User: I have a 69-residue minibinder for an MmcQ/YjbR family DNA-binding protein. How does it sit on the target?

Target: MATLDDVRKIADSLPGSEERVTSGGAAWFVRRKPYAWECHPWPSIPDDIRAILAAELVVAVKVADPMDGSALVQMHPDVFLRTTTPWSEPKVAFRLAAIEADHLAELVTDAWRVQAPKYLHQQLDALGLGAQAGEPPPRHDDPADGGWSLELRSPSPSRQAETPVAARR

Starting design: SSEFYKEYLKARKNRKDLIKFLKKLLKESKDDEDAWKILQLIKKKYKEENDEEDDEIEDIFTEFEVDYN

The two are predicted to dock like this:
């Protein structure tokens, strides 16, 4: 059974993440934009979802594609709640007591990636790899000078007859 | 039904008036479905019309957004 403290622990590991208290409870931000939050009922919410929000903690997270949220609801309807506001930005809501810890960590981190700029993604990726060992230090007074030019020289997409790409998760 | 939207058009001419109006509308949206629907429309139109973020206005939209909508 996951708790808000489990969300906090995940969010504390994410570069630039800040927790704020809203009228609905806890919410998590990167660069002043929300990526995860405790859900709060609003006037037009369906009665079945209102009953769930009254009885237990529900958290919503941003998703990159509305189809990702819909698939989660279809595959795991005992965990994920349908969205009722088709004009809102893509998100998925879930019952905190029902979600598995590894899945919670994946969803919260993916939501942060949706919201966060690329330079923060790079900071997280460096931490996750433990991998700045062996990377040469920047040699310029401006440390950004050499990084991207080395990186951009290598992509070789012309040989893409290989095995189909796997879905990322 | 469009009274809130007419108030928006008047209030948006001045930043302080806009913030005051949006805070009022946010409070009313918790109990009034028409207020809720108009705030959704205003948020969408504001983001389409403004490239720059205003921290206080974005805070109001954030509080509105995180209410499960």
């Amino acid at each position: 059974m996951a708790t808000l403290d489990d969300v906090r622990k995940i969010a504390d590991s994410l570069p630039g993440s800040e927790e704020r208290v809203t009228s609905g409870g806890a919410a998590w931000f990167v660069r002043r934009k929300p990526y995860a939050w405790e859900c709060h009922p609003w006037p037009s919410i369906p009665d079945d979802i209102r009953a769930i929000l009254a009885a237990e903690l529900v958290v919503a997270v941003k998703v990159a594609d509305p189809m990702d949220g819909s698939a989660l609801v279809q595959m795991h309807p005992d965990v994920f709640l349908r969205t009722t506001t088709p004009w809102s930005e893509p998100k998925v809501a879930f019952r905190l007591a029902a979600i598995e810890a590894d899945h919670l960590a994946e969803l919260v981190t993916d939501a942060w990636r949706v919201q966060a700029p690329k330079y923060l993604h790079q900071q997280l990726d460096a931490l996750g790899l433990g991998a700045q060992a062996g990377e040469p230090p920047p040699r310029h007074d401006d440390p950004a000078d050499g990084g991207w030019s080395l990186e951009l020289r290598s992509p070789s997409p012309s040989r893409q007859a290989e095995t189909p790409v796997a879905a990322r998760r | 039904s469009s009274e809130f939207y007419k108030e928006y058009l008047k209030a948006r001419k001045n930043r302080k008036d806009l913030i005051k109006f949006l805070k009022k509308l946010l409070k009313e949206s918790k109990d009034d479905e028409d207020a809720w629907k108009i705030l959704q429309l205003i948020k969408k139109k504001y983001k389409e019309e403004n490239d720059e973020e205003d921290d206080e206005i974005e805070d109001i939209f954030t509080e509105f957004e995180v209410d499960y909508n």

Reply: Mainly through its third and fourth helices. On helix 3, W36 rests against the target's W42, P43, T85 and W87. On helix 4, T62 and V66 cover a patch formed by the target's T22, F29, P34 and W37. The binder's E53, D55 and E65 form salt bridges with the target's K33, R32 and K62, respectively. All structures and binding outcomes here come from a prediction model, not from measurement.

User: Call the best design so far the template. Its D67 only grazes the target around S23, and its Y68 lies against target W42. How does D67E+Y68W alter recognition?

Reply: Predicted recognition is about unchanged, so the template stays. The variant has no reliable pose, which leaves its contacts unknown.

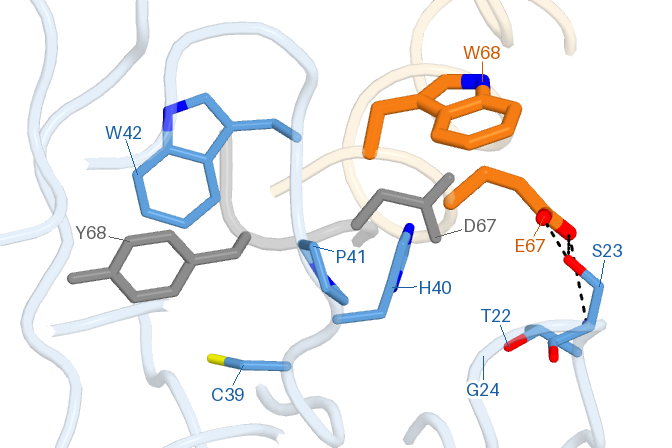
D67E+Y68W near target S23, H40 and W42, with old side chains gray, new ones orange and target residues blue. In every panel, a dashed line is a polar contact in that particular model; the text follows the consensus of the predictions, so the two can differ.

User: Binder D55 pairs with target R32. Does binding get better or worse with D55L+Y68G, which also changes the tyrosine on target W42?

Reply: Most likely neither, by the prediction. The pose is uncertain, but giving up both a charge and a ring at no clear cost hints that neither is essential here.

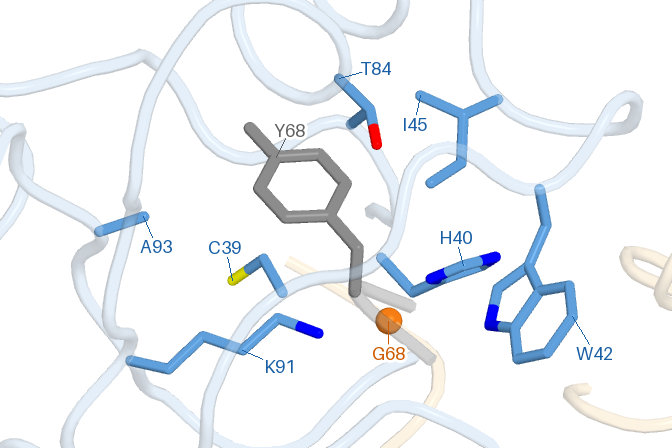
Y68G with target C39, H40, W42 and K91.

User: Binder K47 just brushes target E89. Would ordering K47N+Y68H, again replacing the tyrosine on target W42, give me a better binder?

Reply: No, an equivalent one is predicted. Binder N47 makes no lasting contact, while H68 lies on target W42 as tyrosine did. Position 68 appears tolerant.

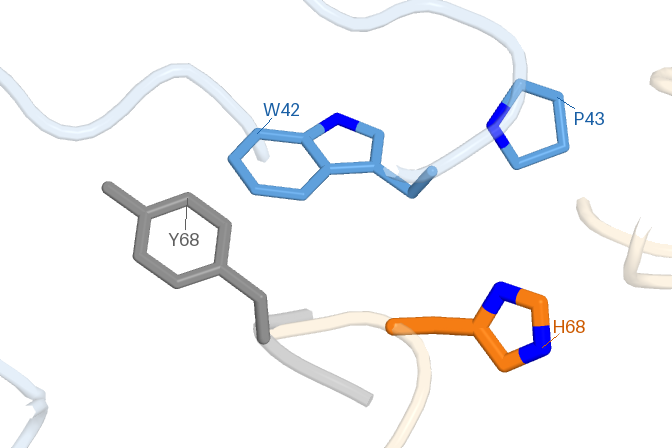
Y68H with target W42 and P43, the old binder overlaid on the new pose.

User: Binder E33 touches and hydrogen-bonds to target S44. Tell me what E33D does to affinity.

Reply: It leaves predicted affinity about the same. The shorter acid keeps the hydrogen bond but no longer nestles against that serine, and binder W36 loses touch with target W87.

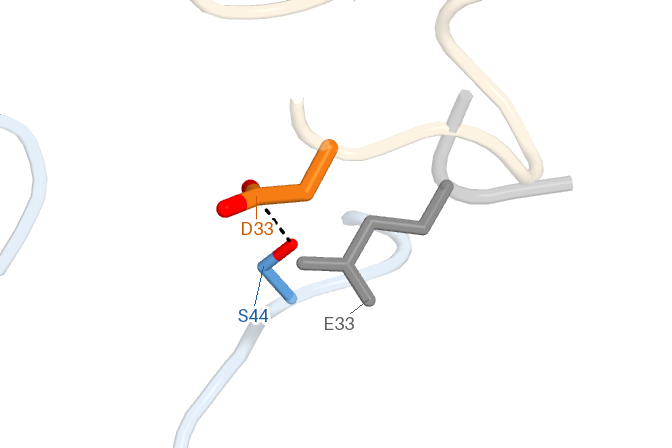
E33D beside target S44.

User: Back to binder D55, which lies against target R32 in a salt bridge. Is complex formation favoured or disfavoured by D55E?

Reply: Neither, in the model. Glutamate keeps the same interactions, probably because a flexible arginine can meet either acid. Binder W36 again slips off target W87.

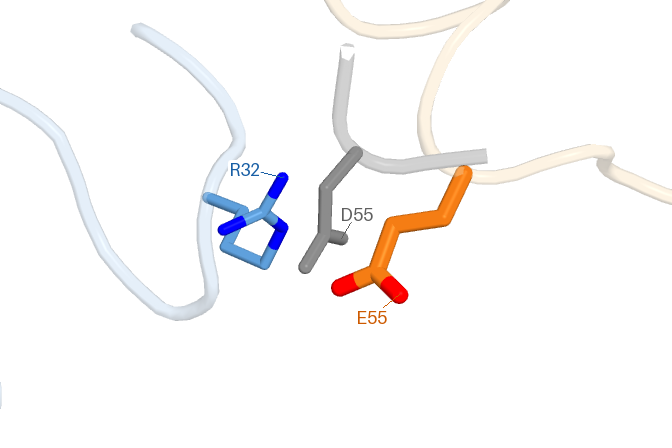
D55E beside target R32.

User: Binder E33 bonds to target S44, and N69 has a backbone-mediated hydrogen bond with target K91. Would you expect E33R+N69F to help engagement?

Reply: Predicted engagement seems unaffected. The pose shifts: binder R33 moves onto target W87, and F69 settles among target C39, W42, I49, L81, K91 and A93. Meanwhile binder Q40 leaves target W87 and binder T62 leaves target P34, so gains and losses may cancel.

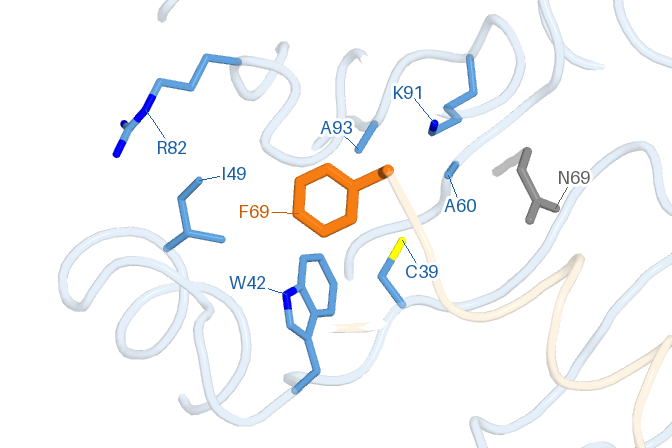
N69F among target C39, W42, I49, K91 and A93, the old binder overlaid on the new pose.

User: Binder S29 skims target P43, and W36 spans target W42, P43, T85 and W87. How does S29E+W36M alter recognition?

Reply: Predicted recognition worsens, and the mutations are dropped. No dependable pose emerges. Methionine may be a poor substitute for a flat ring against tryptophan and proline, though S29E could contribute.

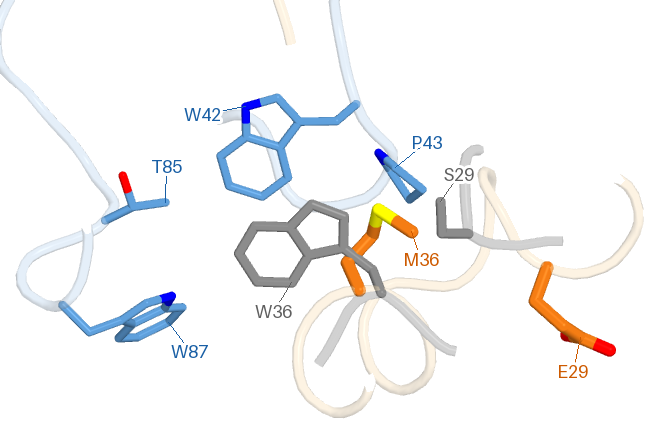
S29E+W36M with target W42, P43, T85 and W87, the variant overlaid on the earlier pose.

User: Is binding better or worse with E33I, at the binder position that bonds to target S44?

Reply: Most likely neither, the model says. Isoleucine cannot make that hydrogen bond and hardly reaches the serine, so the bond seems dispensable in this template.

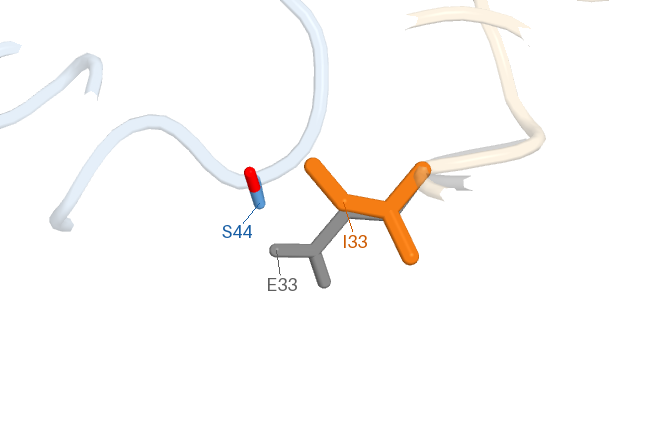
E33I near target S44, the old binder overlaid on the new pose.

User: Would ordering S29I+W36I give me a better binder? Those are again the residues by target P43, with the tryptophan also on target W42 and W87.

Reply: No, a worse one is predicted, with no trustworthy pose. Both non-aromatic replacements for binder W36 fare poorly, which suggests a ring matters, but both trials also change S29.

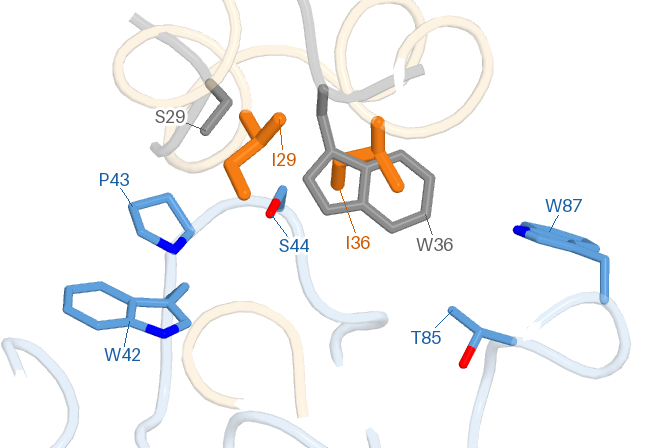
S29I+W36I with target W42, P43, S44, T85 and W87.

User: Binder D67 hovers by target S23, G24, H40 and P41, making little contact. Tell me what D67E alone does to affinity.

Reply: It raises predicted affinity, and this becomes the template. E67 hydrogen-bonds to target S23, plausibly thanks to its extra methylene. Binder N69 gains a backbone-mediated bond with target W37, and binder L41 replaces W36 against target W87. In hindsight, Y68W may have masked this benefit in the first trial.

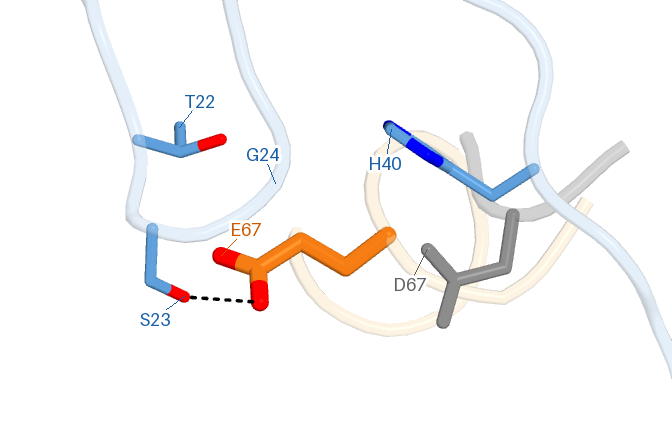
D67E with target T22, S23, G24 and H40.

User: Binder Q40 now only grazes target W87 and S88, while E65 rests on target W37, near the like-charged E89. Is complex formation favoured by Q40S+E65A?

Reply: It is strongly disfavoured in the prediction, with no reliable pose. Both side chains shrink, and lost contact may outweigh any relief from charge repulsion. I cannot separate their effects.

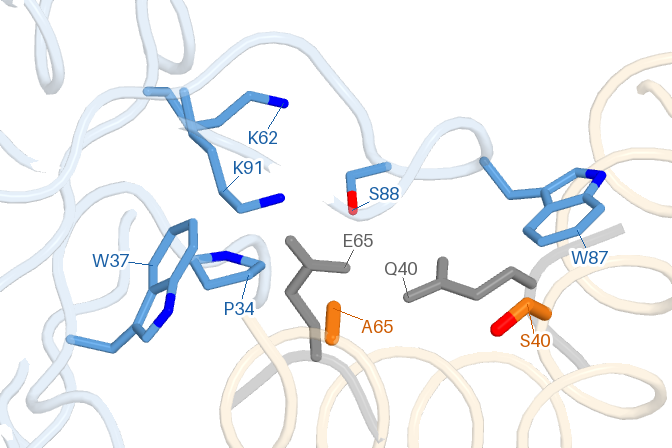
Q40S+E65A with target P34, W37, K62, W87, S88 and K91.

User: Would you expect E65D alone to help, at that same binder position against target W37?

Reply: No, it is expected to hinder engagement, so the template keeps E65. Aspartate loses the contact with target W37 yet stays near target E89. Binder W36 also takes back target W87 from L41. Since the charge is the same, glutamate's length seems to matter.

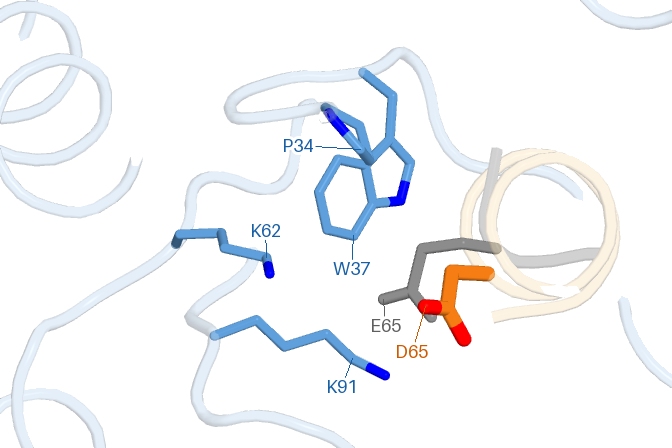
E65D with target P34, W37, K62 and K91.

User: Binder V66 sits against target A27, P34 and W37, and E67 bonds to target S23. How does V66W+E67N alter recognition?

Reply: Predicted recognition worsens sharply, and the model cannot place the variant with confidence. Tryptophan may be too bulky for the valine's site, and asparagine too short for the serine, but either could be responsible.

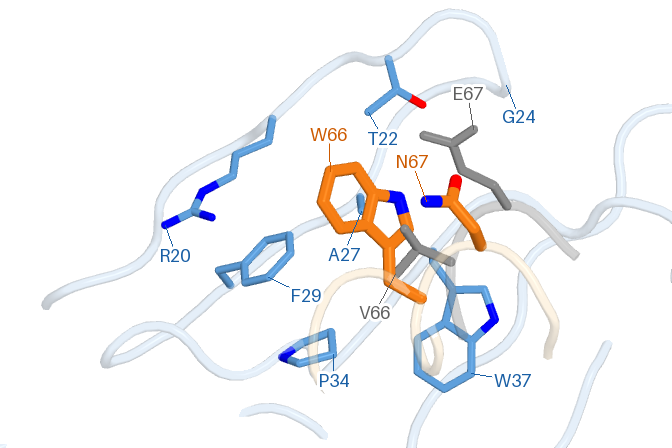
V66W+E67N with target T22, G24, A27, F29, P34 and W37.

User: In this template, binder E33 touches target S44 without a hydrogen bond. Does binding get better or worse with E33D here?

Reply: Better, most likely: the predicted gain puts D33 into the template alongside E67. It hydrogen-bonds to target S44 and lies against target P43, while binder D55 regains its salt bridge with target R32. The same mutation was neutral earlier, so its value apparently depends on the rest of the design.

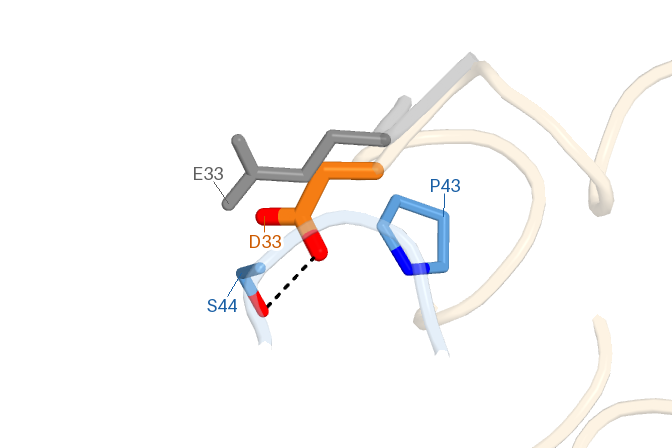
E33D with target P43 and S44.

User: Binder W36 covers target W42, P43 and T85, and Q40 touches target W87. Would ordering W36H+Q40H give me a better binder?

Reply: Yes, a better one is predicted, and both mutations are kept. Binder H36 holds target W42 and P43, while binder H40 meets target W87 and S88. This comes despite binder K47 losing a salt bridge to target E89, and T62 leaving target P34. Histidine offers a compact, polar ring that may suit these aromatic loops, though neither mutation can be credited separately.

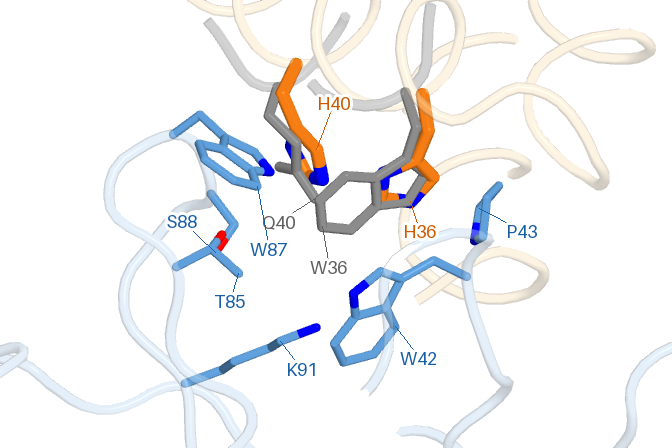
W36H+Q40H with target W42, P43, T85, W87 and S88.

User: Binder V66 contacts target A27, P34 and W37, and its backbone bonds to target H40. Tell me what V66A does to affinity.

Reply: It greatly lowers predicted affinity, leaving no dependable pose. Only two methyl groups are removed, so filling this hydrophobic patch looks crucial. Together with the tryptophan variant, that suggests a site with a narrow size preference.

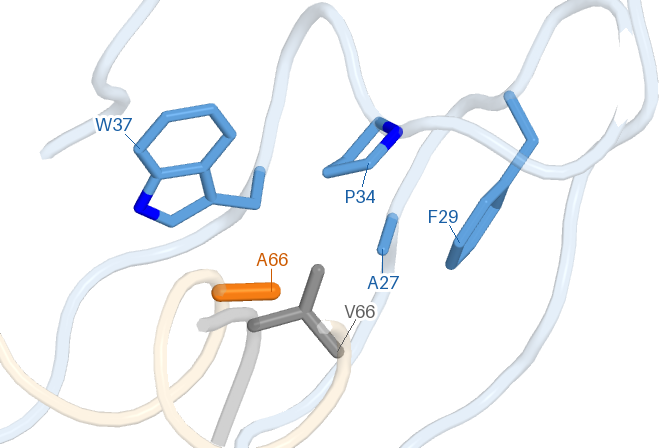
V66A with target A27, F29, P34 and W37.

User: Binder L39 has no stable contact with the target, and T62 leans on target F29. Is complex formation favoured or disfavoured by L39M+T62G?

Reply: Favoured, in the model, and both join the template. M39 still makes no lasting contact, and G62 only skims target F29 and P34. Elsewhere, binder K47 pairs with target E89 and binder E65 with target K62. Glycine usually destabilises helices, and the mutated residues' own contacts do not explain the gain. A small resettling of the binder might.

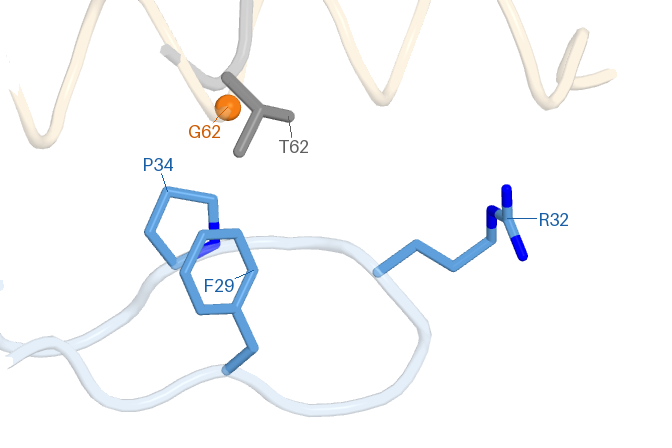
T62G with target F29, R32 and P34.

User: Binder D31 grazes target P43, while N69 hydrogen-bonds with target W37, H40 and K91. Would you expect D31L+N69S to help?

Reply: No, it is predicted to hinder engagement severely. Binder L31 still only grazes the proline, and S69 keeps just the bond with target W37. Binder H36 also leaves target P43, and binder K47 loses target E89. The thinner bonding at the binder's tail is a plausible cause, though D31L may share the blame.

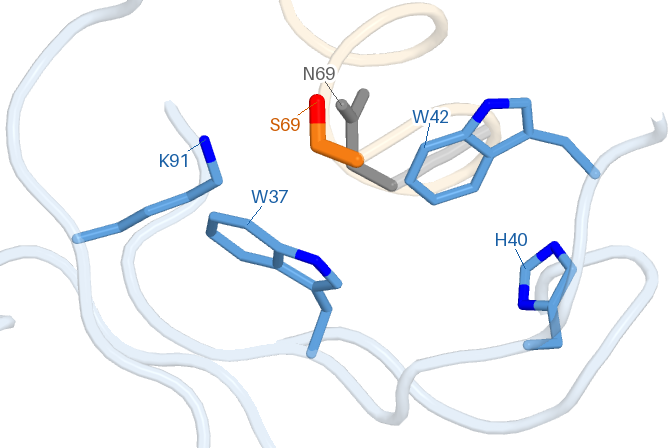
N69S with target W37, H40, W42 and K91.

User: Binder H40 lies on target W87 and S88, and D59 forms a salt bridge with target R32. How does H40I+D59Q alter recognition?

Reply: Predicted recognition worsens greatly, so the template stands. Binder I40 keeps target W87 but not S88, and Q59 touches target R32 without the charge pairing. Binder H36 also loses target W42, and binder K37 loses target W87. New hydrogen bonds at the binder's tail evidently do not compensate. The missing ring, the missing charge or both could be the cause.

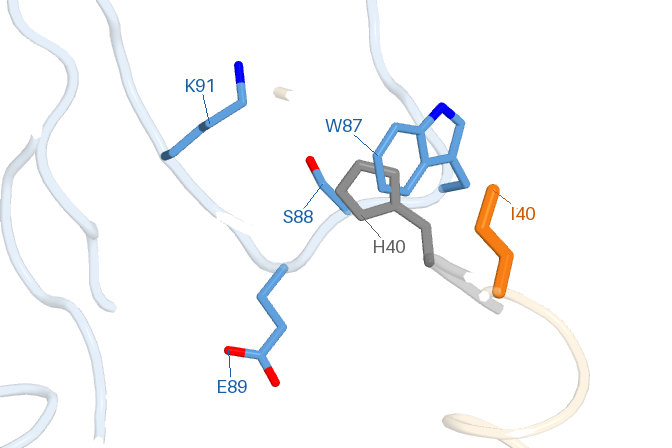
H40I with target W87, S88, E89 and K91.

User: Which design comes out best overall?

Reply: The one carrying E33D+W36H+L39M+Q40H+T62G+D67E. It is predicted to bind far better than the start, with a confidently modelled interface.

Final design: SSEFYKEYLKARKNRKDLIKFLKKLLKESKDDDDAHKIMHLIKKKYKEENDEEDDEIEDIFGEFEVEYN

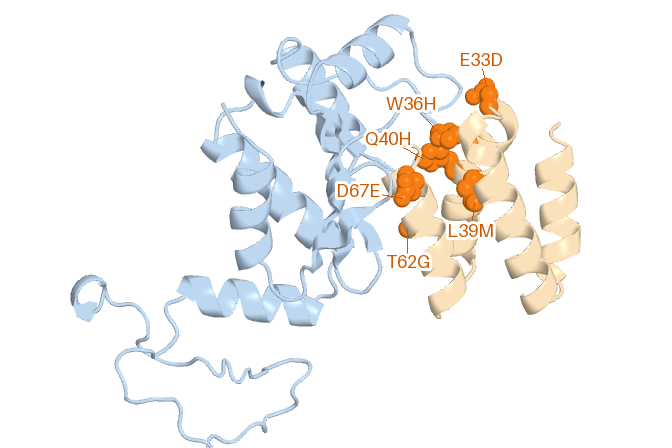
The whole final complex, with the target pale blue, the binder pale orange and side chains that differ from the start as orange spheres.

User: So what does this target want from a binder?

Reply: The predictions favour a medium-sized hydrophobic residue, valine, at binder position 66, against the target's T22, A27, F29, P34 and W37. They favour glutamate over aspartate on either side: at 65 to reach target W37, K62 and K91, and at 67 to reach target S23. At 69, asparagine bonds with target W37, H40 and K91, although phenylalanine was tolerated in a shifted pose.

On helix 3, they favour histidine rings at 36 and 40, facing the target's W42, P43, W87 and S88, with aspartate at 33 for target S44. Around the edges, binder E53, D55 and D59 complement target K33 and R32, while binder K43 and K47 pair with target E89. Binder positions 55 and 68 look forgiving, and 62 can do without a side chain, at least alongside L39M.

The clearest things to avoid are shrinking binder V66 or E65. The predictions also argue against tryptophan at 66, aliphatic residues at 36, serine or isoleucine at 40, serine at 69 and a neutral residue at 59, though each of those warnings rests on paired mutations.